# Reshaping a minibinder for a PilZ domain protein

Let's begin with a tryptophan. It sits on a helix near the end of our target, a PilZ domain-containing protein from Myxococcota, and offers a broad ring to pack against.

Here is the target: MSEEQSRPGAERRQQERFELVVQVGLTHDRQSETLTVINISAGGVLLRNDRNVEFETGELIRIQFDVPELAPKFLIEAKVIRVVAPTTKAALLAAMWKSRDAEAGAALAQLLWTLSTRR

And here is our 65-residue starting binder: PSIFAYYLKNLGISPKQIRKAFKFLEERINRRRRRRIDPDNEEERETFENLEQLREMIRQILEEL

That tryptophan is the target's W113. The site runs back along its alanine-rich helix to R100 and includes a loop carrying acidic D66 and E69. Binder helix 1 lies against the target helix, helix 2 meets its beginning, and helix 3 reaches both helix and loop.

Every structure and binding effect here is computed, with nothing measured. Mutations are always in the binder, and we compare each mutant with the best so far, the working design.

## Y6->L/I13->Q

In helix 1, Y6 hydrogen-bonds to target A10 and Q14, while I13, in the following loop, touches target R100 and G105. The change is predicted to hurt binding badly. No reliable pose emerges. Leucine cannot make tyrosine's side-chain hydrogen bonds and glutamine is more polar than isoleucine, so either could be responsible.

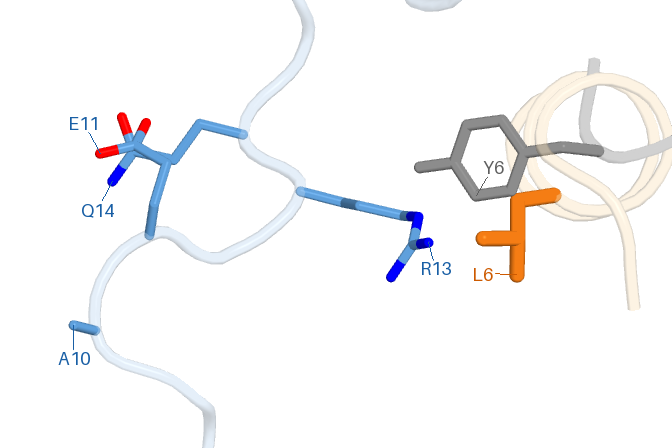
Y6->L, with the old side chain in gray, the new in orange, and target A10, R13 and Q14 in blue. Each close-up shows one of several predicted models, with close polar atoms joined by dashes; the text goes by what most predictions agree on, which may be fewer bonds.

## Q17->E/R28->K

Over in helix 2, Q17 rests on target A102, and R28 grazes target P72. Predicted binding with this pair improves greatly, and it becomes our working design.

E17 keeps the A102 contact and forms a salt bridge with target R100, while K28 has no lasting partner. Elsewhere, binder L11 and L54 gain contacts, and Y6, L8 and I13 lose some. Pairing a carboxylate with arginine is the likeliest explanation, though the mutations are not tested separately.

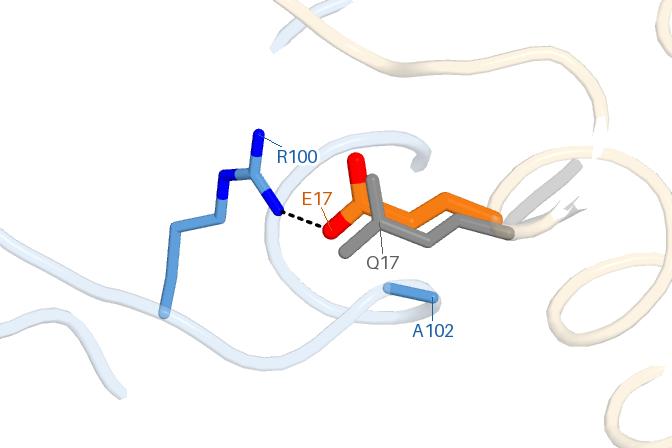
Q17->E beside target R100 and A102.

## Y7->F/F24->A/N50->S/M57->L

Y7 and M57 both touch target W113, F24 meets target E103, and N50 hydrogen-bonds to the backbone of target P68. With these mutations, predicted affinity decreases sharply. The binder's placement becomes uncertain. Removing the F24 ring may cost packing, but we cannot single out one of four changes.

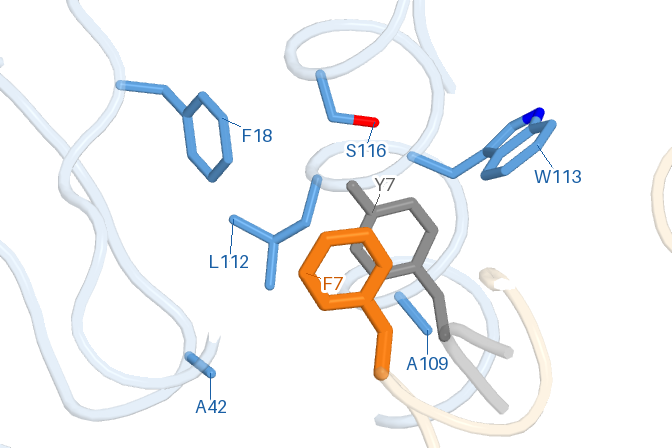
Y7->F among target F18, A109, L112 and W113.

## I3->V/L8->Y/F24->Y/I58->V

I3, L8 and F24 lie against target W113, A109 and E103 respectively, and I58 just brushes target A106. The predicted outcome is a large loss of affinity. We have no dependable pose to inspect, though a tyrosine may be too bulky where L8 meets the target helix.

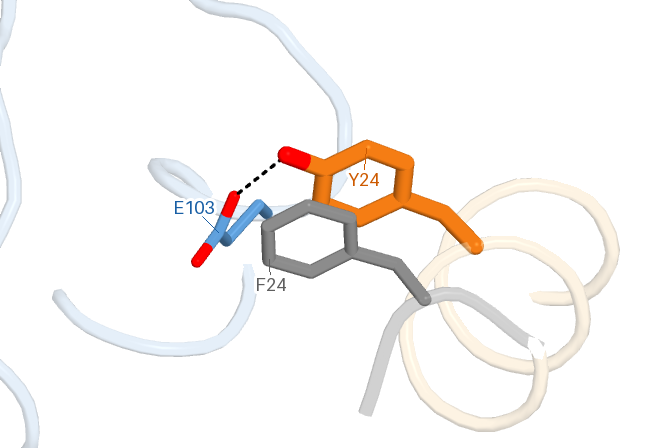
F24->Y next to target E103.

## L11->F/L51->M

L11, ending helix 1, nestles among target A42, L108 and A109, and L51, in helix 3, touches target P72. On this target, the pair is a probable severe impairment. The new contacts are unresolved. Perhaps the recess that fits leucine cannot take a rigid ring, although the methionine may also matter.

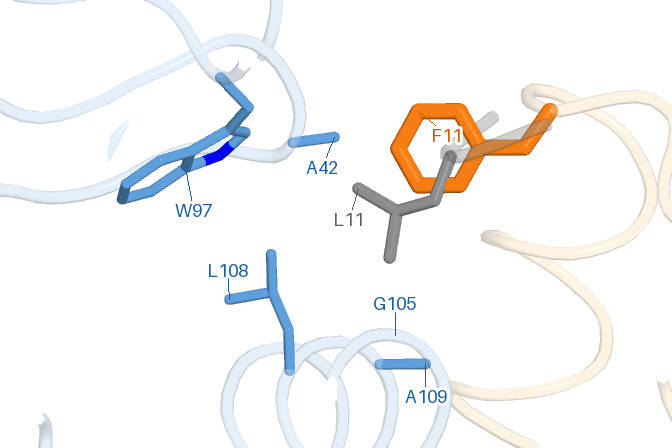
L11->F overlaid on the working design's pose, near target A42, W97, L108 and A109.

## E17->N/A21->I/E46->M/L54->S

E17 pairs with target R100, A21 touches target A102, and E46 sits near target E69. L54 fits between the target's P72 and its helix. The expected direction for binding is steeply downward. No convincing complex forms, plausibly because asparagine gives up the charge and serine gives up much of leucine's hydrophobic surface.

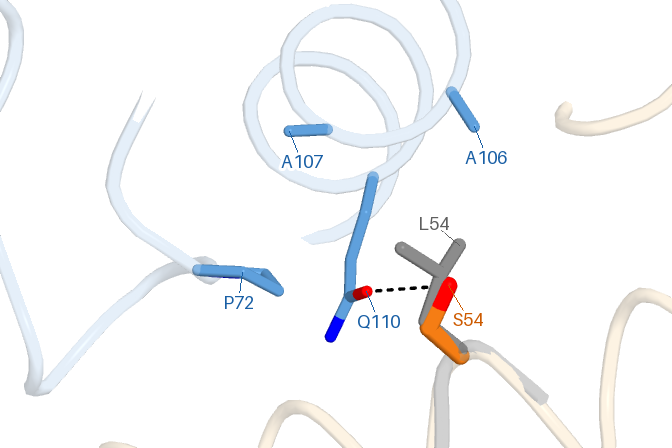
L54->S with target P72, A106, A107 and Q110.

## N50->S/E63->D

Both sit in helix 3. N50 hydrogen-bonds to target P68 and Q110 and touches target A71 and P72, whereas E63 makes no consistent contact. The change is predicted to hurt binding severely. The pose is uncertain, and the contacts don't explain why such modest substitutions cost so much.

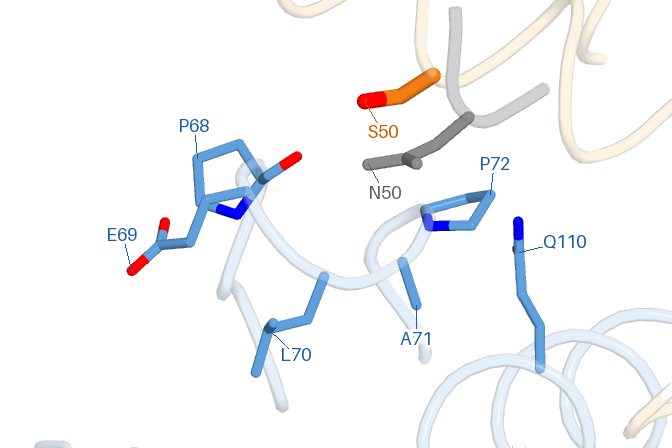
N50->S overlaid on the working design's pose, beside target P68, A71, P72 and Q110.

## P1->Q/F4->I/Y7->M/N50->P

P1 has no regular partner, F4 and Y7 both press against target A109 and W113, and N50 holds the target loop. Modelled binding with this set worsens greatly. We get no trustworthy pose. Proline lacks the backbone NH that a helix needs, so it may distort helix 3, and two aromatic rings disappear as well.

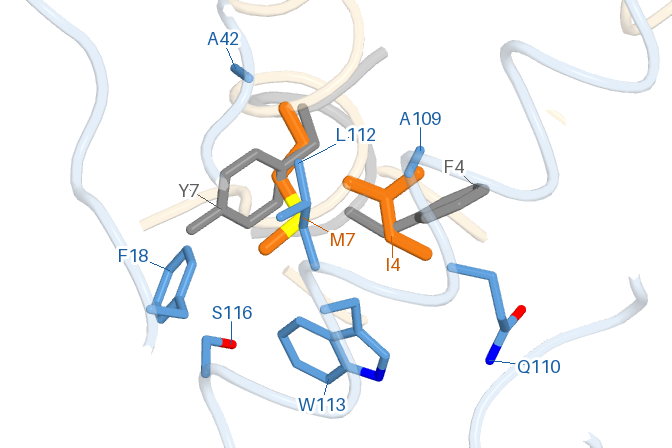
Y7->M/F4->I facing target F18, A109, Q110 and W113.

## L11->Y/N50->M

L11 occupies its recess beside target L108, and N50 bonds to the backbone of target P68. With both replaced, affinity is expected to drop a long way. The model cannot place this mutant securely. Tyrosine, like phenylalanine, may crowd position 11, and methionine has no side-chain donor to offer the loop.

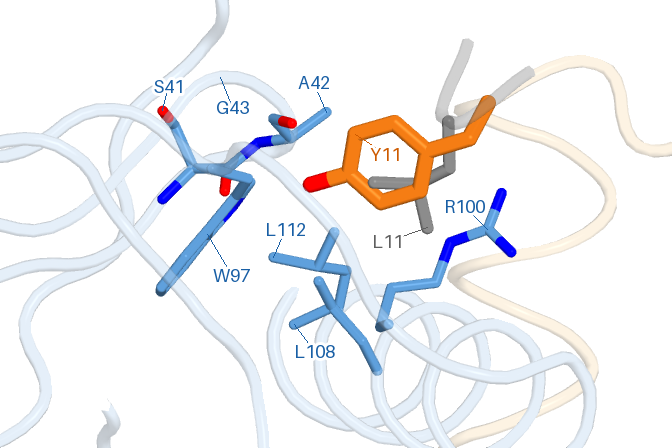
L11->Y overlaid on the working design's pose, among target A42, W97, R100 and L108.

## I3->D/Y6->G/L51->D/Q53->Y

I3 touches target W113, L51 touches target P72, and Q53 hydrogen-bonds to target Q110. Y6 by now has no stable contact. The prediction is a major loss of affinity. Without a clear pose, we can only suspect the cost of putting carboxylates against nonpolar rings, or of flexible glycine in a helix.

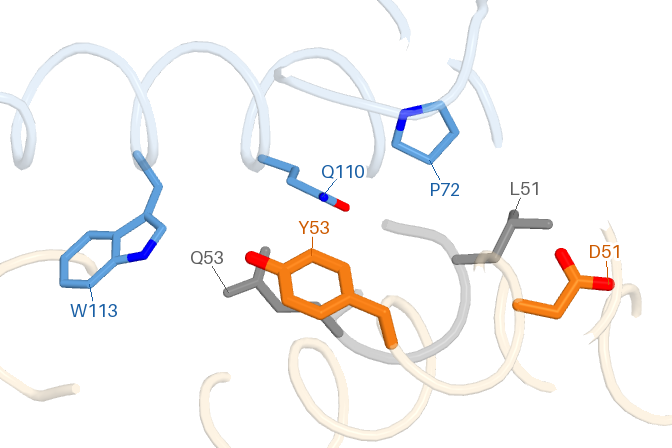
Q53->Y/L51->D with target P72, Q110 and W113.

## E17->Q/Q53->E

E17 makes the salt bridge to target R100, and Q53 contacts target Q110 and W113. Exchanging their side chains is a probable heavy impairment. No pose is well supported. Since shapes and net charge hardly change, the location of the charge seems to matter, at either position or both.

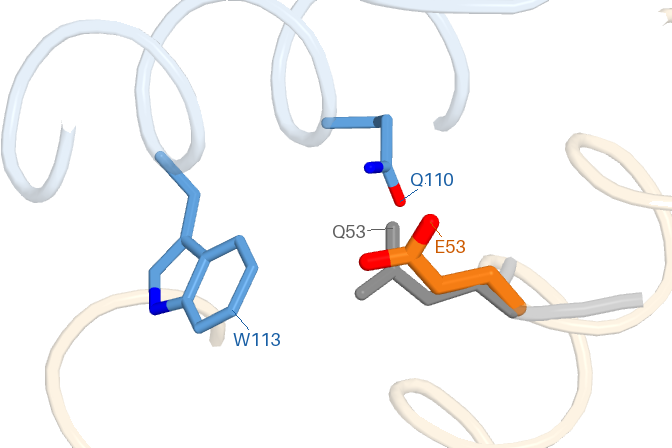
Q53->E beside target Q110 and W113.

## E43->Y/E46->N

These helix 3 glutamates face the acidic loop, with E43 on target P68 and E46 close to the like charge of target E69. The predicted direction for binding is upward, and both mutations join the working design.

Y43 lies against target D66 and P68 and hydrogen-bonds to D66, while N46 touches P68. Neutral polar side chains probably relieve repulsion, and the ring adds packing surface. We cannot divide the credit between them.

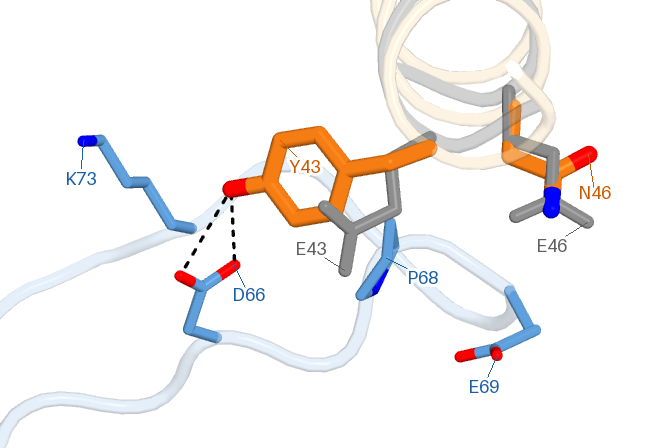
E43->Y/E46->N along target D66, P68, E69 and K73.

## I3->R/Y7->N/L25->I/N50->S

I3 touches target W113, and Y7 spans target F18, A109, L112 and W113. L25 skims target E103, and N50 bonds to target P68 and Q110. The change is predicted to help binding, so we carry all four forward.

R3 reaches target W113 and S116, and arginine generally suits an aromatic face. N7 trades much of tyrosine's packing for a hydrogen bond to the backbone of target A109. I25 has no persistent contact, S50 preserves the contacts of N50, and binder N46 now also touches target E69.

Notice that N50->S appears earlier in two mutants that fare poorly. Its effect may depend on context, or its companions may account for those losses.

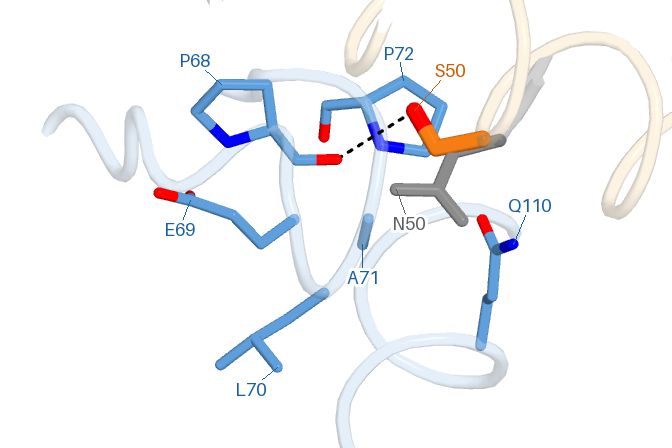
N50->S with target P68, A71, P72 and Q110.

## E17->W/T47->W

E17 still pairs with target R100, and T47, in helix 3, scarcely reaches target P68. Predicted binding with two tryptophans worsens dramatically. The complex is poorly defined. Losing the salt bridge is a likely contributor, and either large ring could cause crowding.

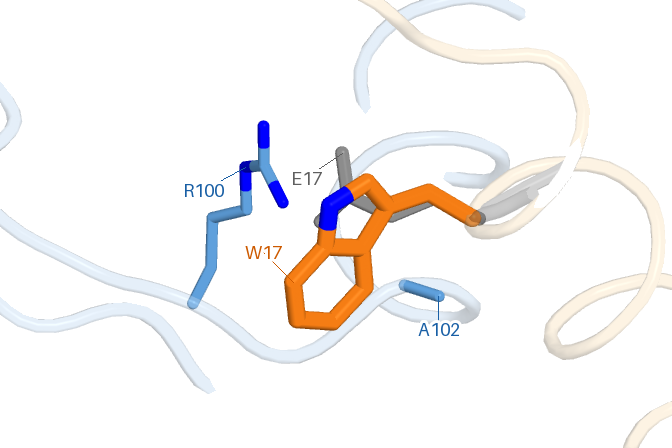
E17->W overlaid on the working design's pose, by target R100 and A102.

## E17->D/L51->Q

E17 contacts target R100 and A102, and L51 leans on target P72. With these substitutions, computed affinity decreases steeply. There is no firm pose. Aspartate keeps the charge but may be too short, while polar glutamine may suit the proline ring less well than leucine.

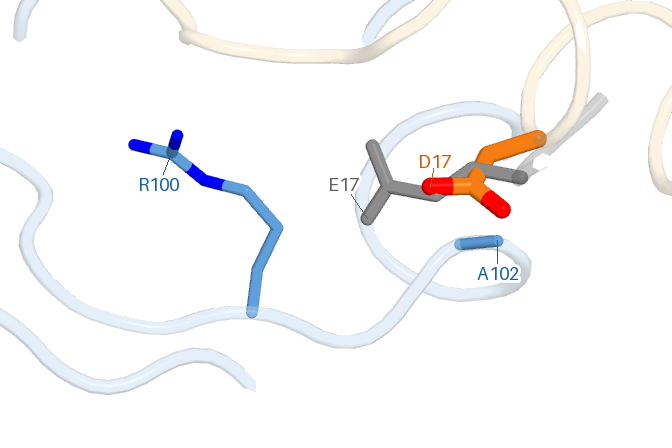
E17->D near target R100 and A102.

## R3->K/L8->I/Y43->T/L51->V

R3 meets target W113 and S116, L8 meets target A109, and Y43 and L51 cover the target loop. The predicted outcome is a large affinity loss. The new contacts cannot be read reliably. Isoleucine, threonine and valine all branch near the backbone, which may shorten their reach and unsettle the helices.

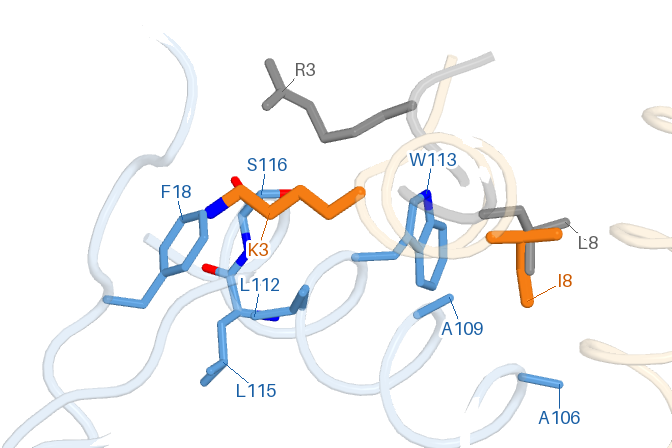
R3->K/L8->I overlaid on the working design's pose, with target A109, W113 and S116.

## F4->S/N46->R

F4 covers target A109, Q110 and W113, and N46 touches target P68 and E69. Against the target, this is a probable major setback. The binder finds no settled position. Arginine might look attractive beside an acidic loop, but any benefit may be swamped by losing the phenylalanine ring.

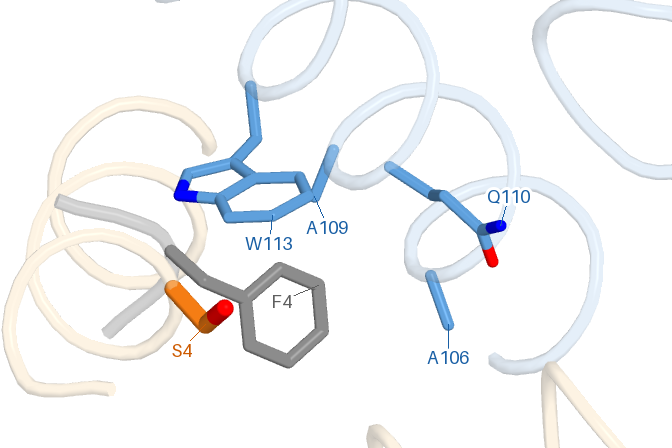
F4->S facing target A106, A109, Q110 and W113.

## L54->V/M57->T

In helix 3, L54 touches target P72, A106, A107 and Q110, and M57 lies along target Q110 and W113. Predicted binding heads sharply downward. No credible pose remains, possibly because the shorter side chains leave gaps against the target helix.

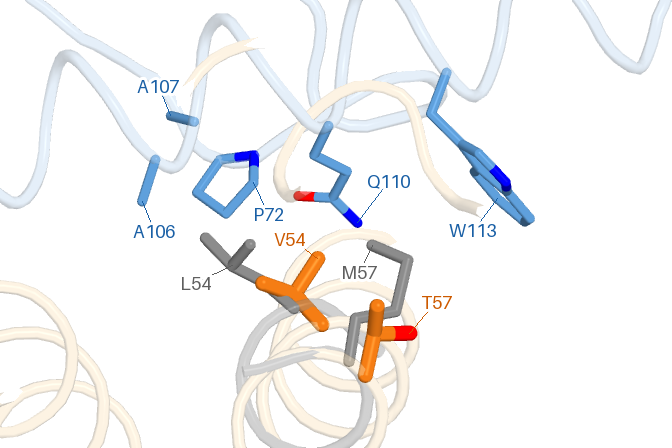
L54->V/M57->T overlaid on the working design's pose, near target P72, A107, Q110 and W113.

## What this target wants

Our best design carries I3->R/Y7->N/Q17->E/L25->I/R28->K/E43->Y/E46->N/N50->S. It is predicted to bind far better than the start, with a confidently modelled interface.

Here is its sequence: PSRFAYNLKNLGISPKEIRKAFKFIEEKINRRRRRRIDPDNEYERNTFESLEQLREMIRQILEEL

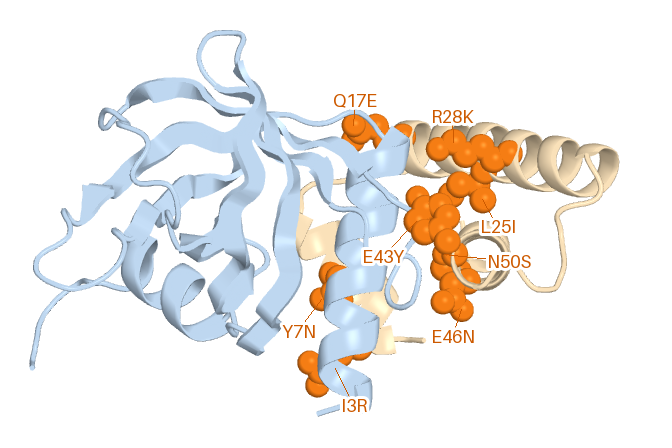
The whole final complex, with the target pale blue, the binder pale orange, and side chains that differ from the start as orange spheres.

So what do the predictions favor? First, they favor keeping a fitted hydrophobic face: binder F4, L8 and L11 around target A109, L51 and L54 on target P72, and M57 against target W113. Every mutant altering these fares much worse, although always with more than one mutation present.

Second, they favor matching the charges around that face. That means glutamate at binder position 17 for target R100, and neutral side chains, here Y43 and N46, opposite the target's acidic loop.

Third, the favored design uses small polar residues, N7 and S50, to bond to the target backbone, with Q53 bonding to target Q110 and a long arginine at position 3 beside W113.

The predictions argue against aromatic bulk at position 11, smaller or more polar replacements at 4, 51 and 54, and shortening or neutralizing E17. Because the mutations arrive in groups, each of these preferences remains an inference.